The target was the peptidase C39-like domain-containing protein from Erysipelotrichales.

Target sequence: MARVLNSYLFPGTSIPSADEPGYHVQTLSPDDHTQDASDTFSRRCVQNIDDGYPVFAAVDLNALYPALAHANHMVIVIGYEKNKDQITSYYIIDPYPPVQDEVHRGLKQFTAQELVRAILVNEEPAYIW

Starting minibinder: NLLKMLKKLKKILSKLMEGMEEEMEEMEEEGDSEEDYEKLKSMYEFAEEAKFNVEVLEEKLKQ

All structures and shifts in binding described here were computed, and none was measured.

L9→A + L16→A + E49→F in the binder had a strongly negative predicted effect, so the starting design remained the parent sequence. L9 had rested on target P54 and I76, and L16 on target M1, V4 and L5. The variant could not be placed reliably, perhaps because alanines left too little hydrophobic surface on the first helix.

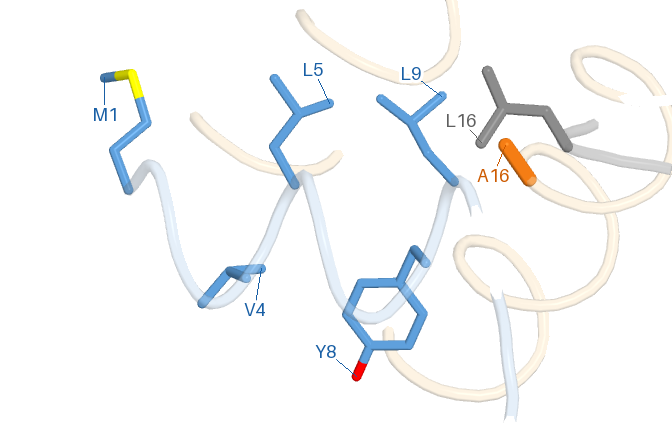
L16→A near target M1, V4 and L5, with the old side chain gray, the new one orange and target residues blue. Here and below, any dashes link polar atoms that lie close in one sampled model; the description keeps to bonds found in a majority of the models.

L2→V + K15→E + F46→H was far inferior by the score and gave no dependable complex. L2 had been peripheral, K15 had leaned on target Y8, and F46 had covered target M1, F56, M74, I76 and P95. A polar histidine probably suited that greasy patch poorly.

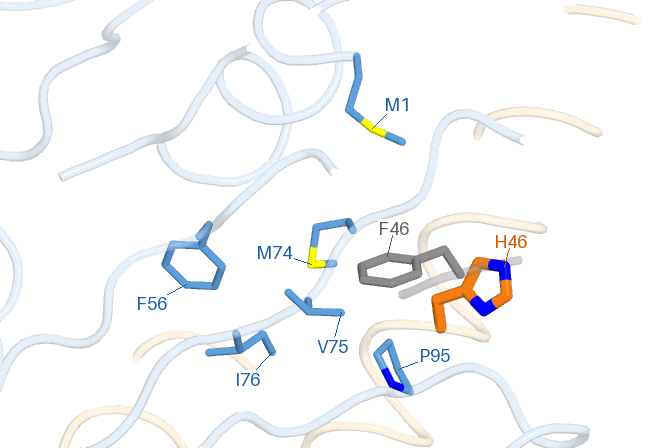
F46→H among target F56, M74, I76 and P95.

For L16→F + E49→M + A50→I + F52→L, the predicted effect was negative. M49 and I50 both met target P95, and I50 reached target I76, but F16 lost the leucine's contacts and L52 made no lasting ones. Binder F46 also left target F56 and I76, possibly crowded by I50 one turn away.

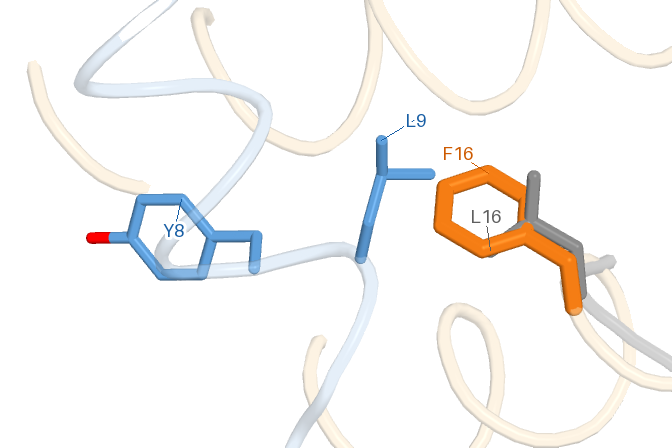
L16→F near target Y8 and L9, with the old binder laid onto the new pose.

L6→V + L16→H + E23→K was much inferior by the score. H16 abandoned target M1, V4 and L5 and merely grazed target Y23, while V6 lost an already faint contact. Reversing the charge at position 23 removed the salt bridge to target R3.

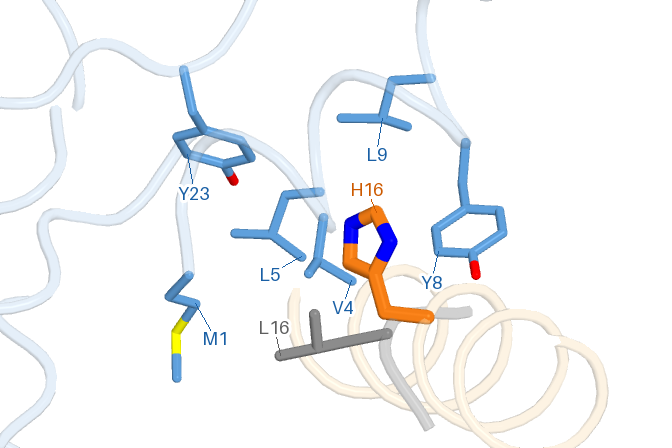
L16→H with target M1, V4, L5 and Y23.

K10→I + A50→S + N53→T + V56→E had a positive predicted effect and became the parent sequence. Where valine had only lain against target R105, E56 formed a salt bridge. T53 kept the hydrogen bond to target Q100, lost the one to the target G106 backbone, and added packing on target I93. S50 eased off target P95, and position 10 stayed outside the interface. The charge pair plausibly helped, though no change was tested alone.

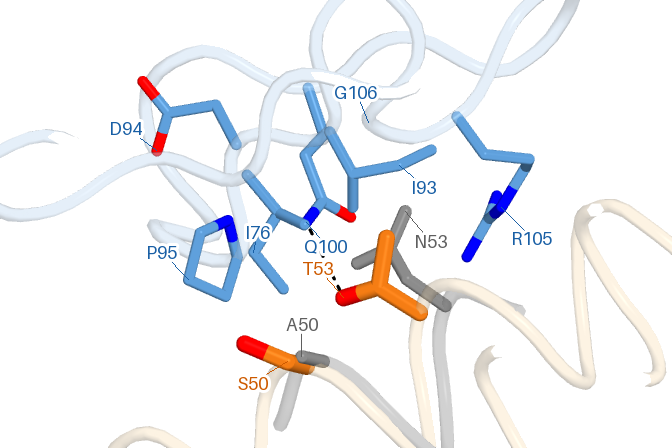
N53→T + A50→S near target I93, P95, Q100 and G106.

The predicted effect of K15→L + E49→A on this new parent was strongly negative. L15 gained packing against target Y8 and L9, while A49 lost the glutamate's contacts with target P95 and P97. This modest trade does not explain so large a drop.

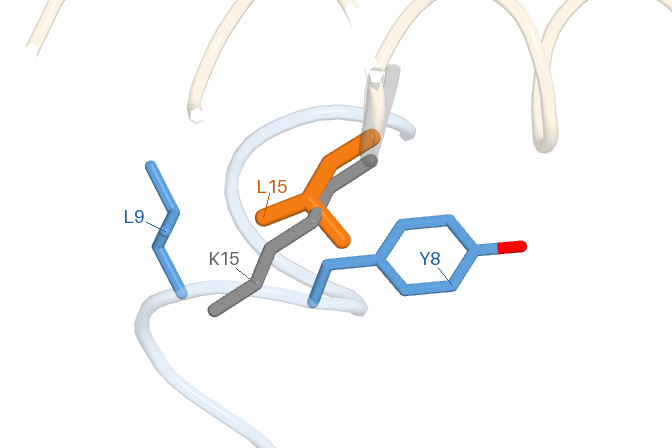
K15→L beside target Y8 and L9.

K15→F + E22→L + E56→Q came out far inferior by the score, with no trustworthy placement. K15 had only skimmed target Y8, but E22 had hydrogen-bonded to it, which a leucine side chain cannot do. Neutral glutamine likewise could not keep the salt bridge to target R105.

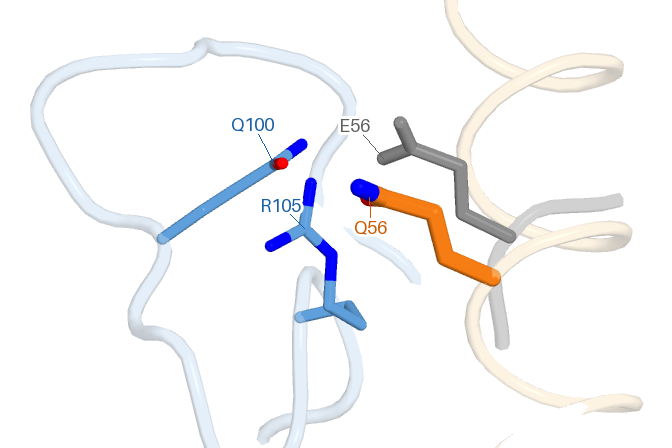
E56→Q near target Q100 and R105, laid onto the earlier design's pose.

L2→I + E49→D had a large negative predicted effect and left the binding mode uncertain. L2 had scarcely met target I78, and E49 had lain along target P95 and P97. Aspartate has less aliphatic chain to offer those prolines, but the contacts hardly account for such a response to conservative changes.

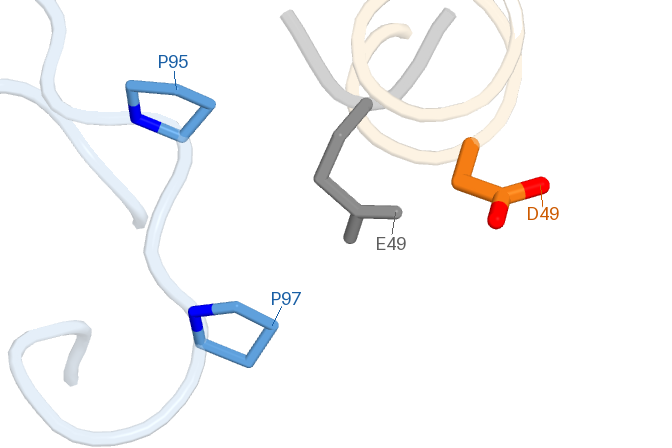
E49→D near target P95 and P97, laid onto the earlier design's pose.

With K8→Y + G19→P + L57→G, the design was far inferior by the score and did not dock convincingly. K8 had hydrogen-bonded to the target G52 backbone, and L57 had rested on target L107. Beyond those losses, proline and glycine may each have destabilized a helix.

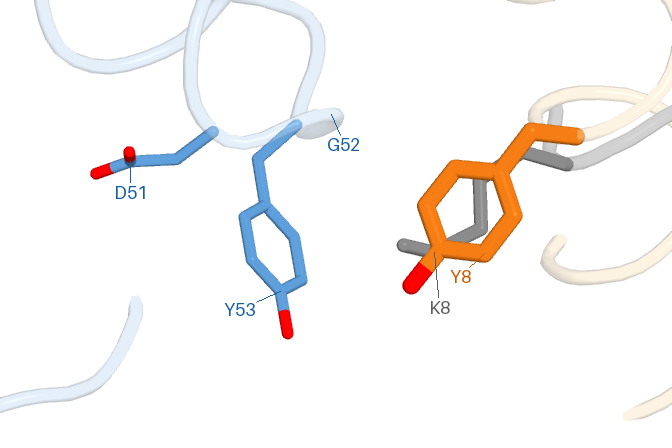
K8→Y beside target D51, G52 and Y53.

M5→L + K8→H + M20→R had a sharply negative predicted effect, again without a reliable complex. M5 had fitted among target I49, G52, P54 and I78, where branched leucine may fit less well. Histidine may also have missed the lysine's bond to target G52, and R20 put a charge where methionine had touched target V4.

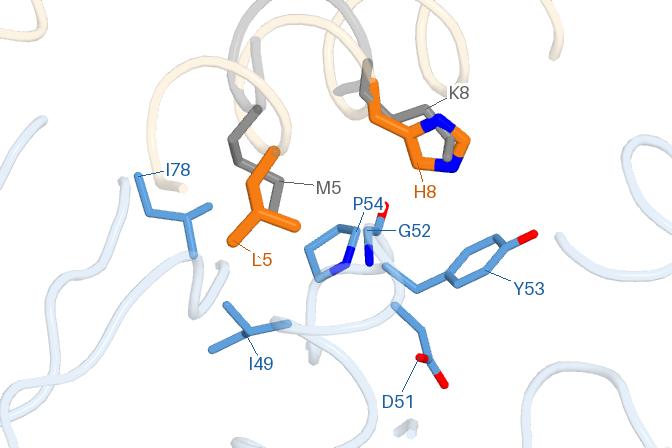
M5→L + K8→H near target I49, G52, P54 and I78.

E22→N + F46→E + L57→M proved much inferior by the score. M57 spread from target L107 onto target I93 and R105, but N22 lost the hydrogen bond to target Y8, and E46 kept none of the phenylalanine's contacts. Vacating that hydrophobic patch was a likely cost.

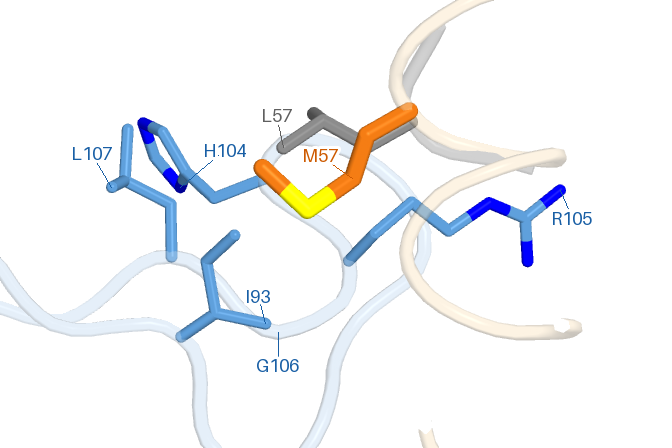
L57→M with target I93, R105 and L107.

E18→K + E49→A + V54→A was superior by the score and was carried forward as the parent sequence. A49 touched target P95 but not P97, A54 let go of target I93, and position 18 still only brushed target Y8. Meanwhile T53 gained target G106 and L57 gained target R105, so smaller side chains may have let the second helix settle. The result also suggested that E49→A had not alone caused the earlier drop alongside K15→L.

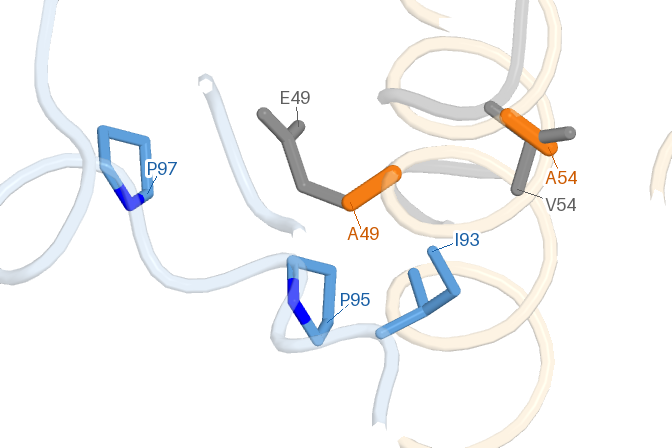
E49→A + V54→A near target I93, P95 and P97.

For L9→F + I12→V + K15→L + L16→F, the predicted effect was strongly negative. F9 added target F56 and I93, and positions 15 and 16 kept their partners. However, V12 withdrew from target L9 and P54, and binder M5 also lost that proline. The extra aromatic bulk may have disturbed the seating of the first helix.

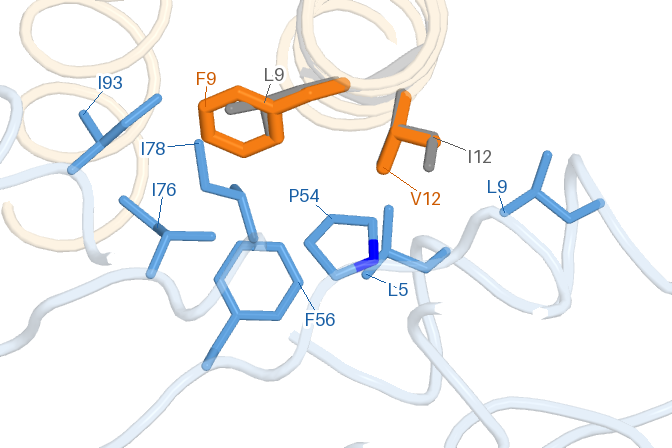
L9→F + I12→V near target L5, P54, F56 and I93.

L2→F + S50→Y was inferior by the score despite new contacts. F2 lay against target I78, Y91 and L107, while Y50 covered target M74, I76 and P95 and hydrogen-bonded to the target M74 backbone. Binder F46 lost target F56, M74 and I76, suggesting that the tyrosine competed for its space.

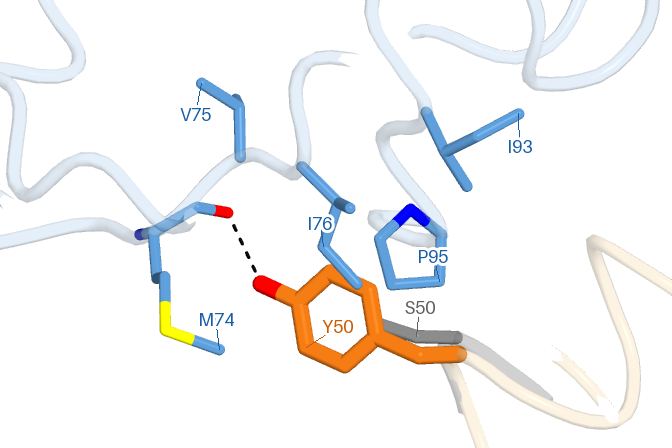
S50→Y with target M74, I76 and P95.

L9→M + I12→A + L16→P + E23→K had a large negative predicted effect, and the binder shifted. M9 moved off target P54 toward target I78 and I93, A12 made only glancing contact, and K23 made no lasting one. P16 met target Y23 in place of M1, V4 and L5, and binder M5 lost most of its site. Reduced bulk and a helix-breaking proline probably unseated the first helix.

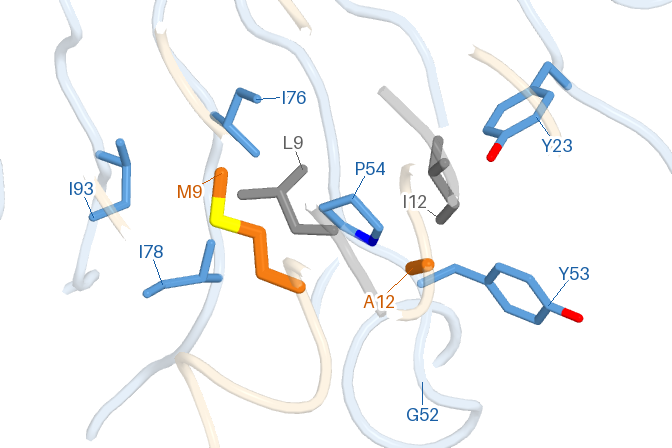
L9→M + I12→A near target P54, I76, I78 and I93.

L6→R + S50→E + L57→T + K60→L was far inferior by the score and yielded no credible pose. L6 had been near target I78 and I93, and S50 against target P95, nonpolar surroundings that may disfavor charges. Threonine offered less surface for target R105 and L107, while K60 had been only loosely engaged.

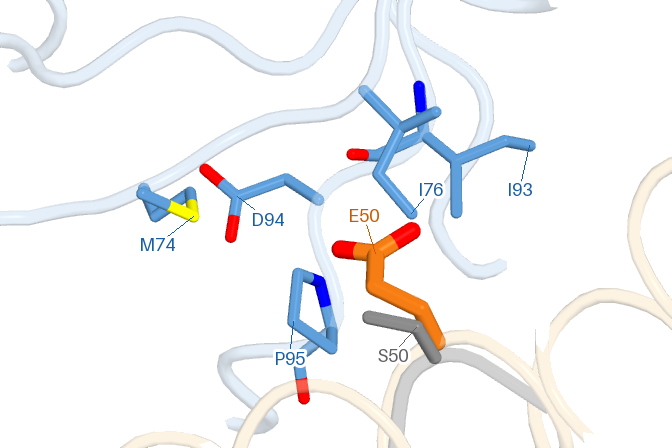
S50→E near target I76, D94 and P95, laid onto the earlier design's pose.

The predicted effect of M5→Y + M20→Q + F46→Y was strongly negative, with no reliable placement. M20 had been marginal in this parent, but M5 had nestled by target P54 and I78, and F46 by target M74 and I76. Tyrosine may have been too bulky for the first site and too polar for the second.

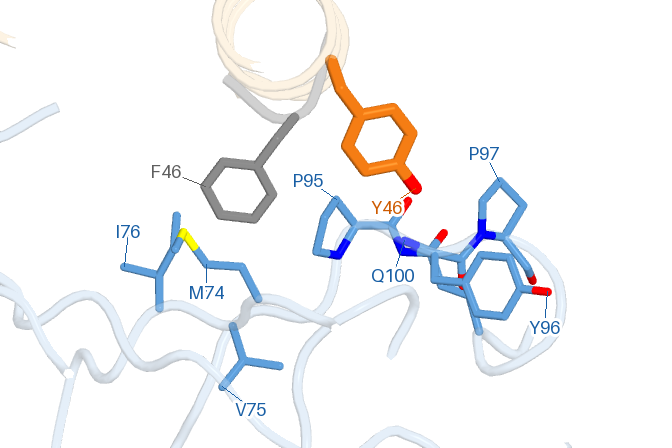
F46→Y near target M74, I76 and P95, laid onto the earlier design's pose.

K8→R + E56→D was superior by the score and became the parent sequence. R8 traded the lysine's contact with target Y53 for packing on target G52 and a hydrogen bond to its backbone. The shorter D56 kept the salt bridge to target R105 and also lay against it. Both changes preserved charge, and either could have refined the fit.

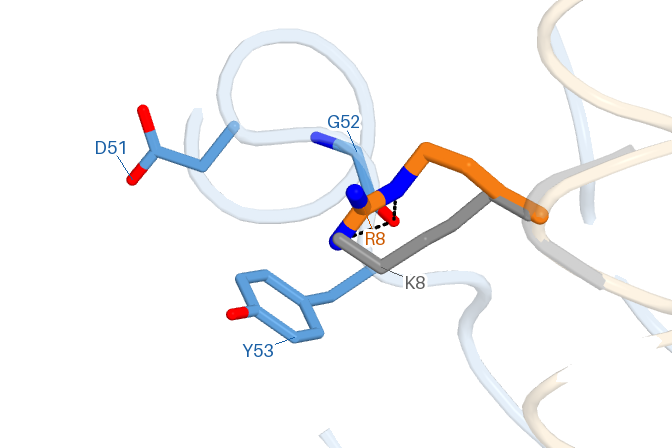
K8→R beside target D51, G52 and Y53.

F46→V + A49→F + L57→A had a negative predicted effect. V46 kept only a faint touch on target M74, and A57 gave up its packing on target R105 and L107. F49, like the alanine, merely brushed target P95, so the new ring apparently could not replace the one removed.

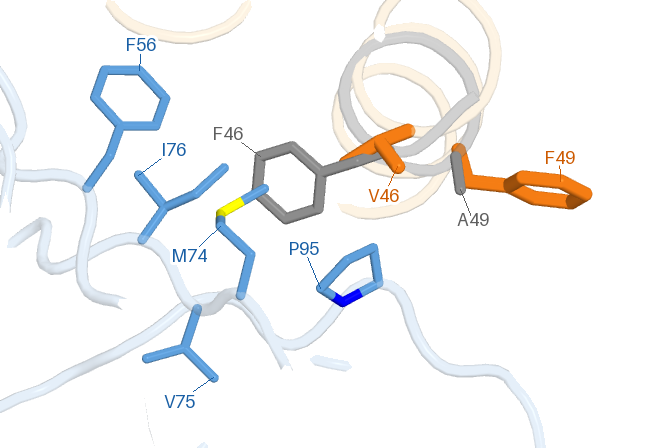
F46→V + A49→F near target F56, M74, I76 and P95.

The best design, far superior to the start by the score and with a confidently predicted interface, carried K8→R + K10→I + E18→K + E49→A + A50→S + N53→T + V54→A + V56→D.

Final sequence: NLLKMLKRLIKILSKLMKGMEEEMEEMEEEGDSEEDYEKLKSMYEFAEASKFTAEDLEEKLKQ

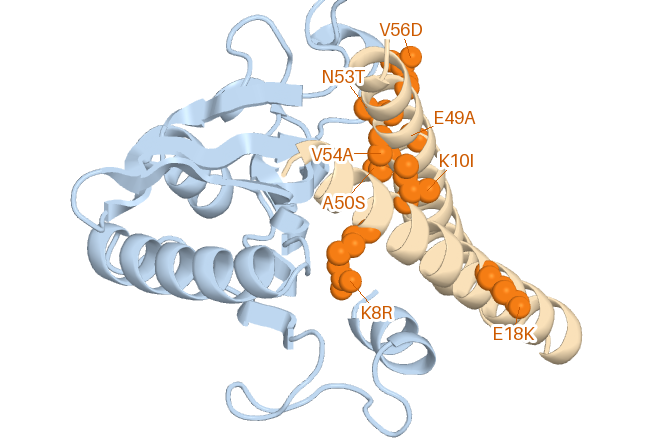
The final complex, with the target pale blue, the binder pale orange and side chains that differ from the start as orange spheres.

Against this target, the predictions favored a hydrophobic face spanning both helices, although every change was judged in combination. On the first helix, aliphatic M5, L9, I12 and L13 covered the surface around target P54, F56, I76 and I78, and L16 sat on target M1, V4 and L5. On the second, F46 supplied a nonpolar ring for target F56, M74, I76 and P95, and L57 covered target R105 and L107.

Around that face, the favored residues were polar: arginine at 8 for the target G52 backbone, glutamates at 22 and 23 for target Y8 and R3, threonine at 53 for target Q100, and an acid at 56 for target R105. Small residues suited positions 49, 50 and 54. The predictions disfavored variants that shrank the hydrophobic anchors or made them polar, put aromatics at 5, 9 or 16, replaced K15, crowded F46 from position 50, or placed proline or glycine in a helix.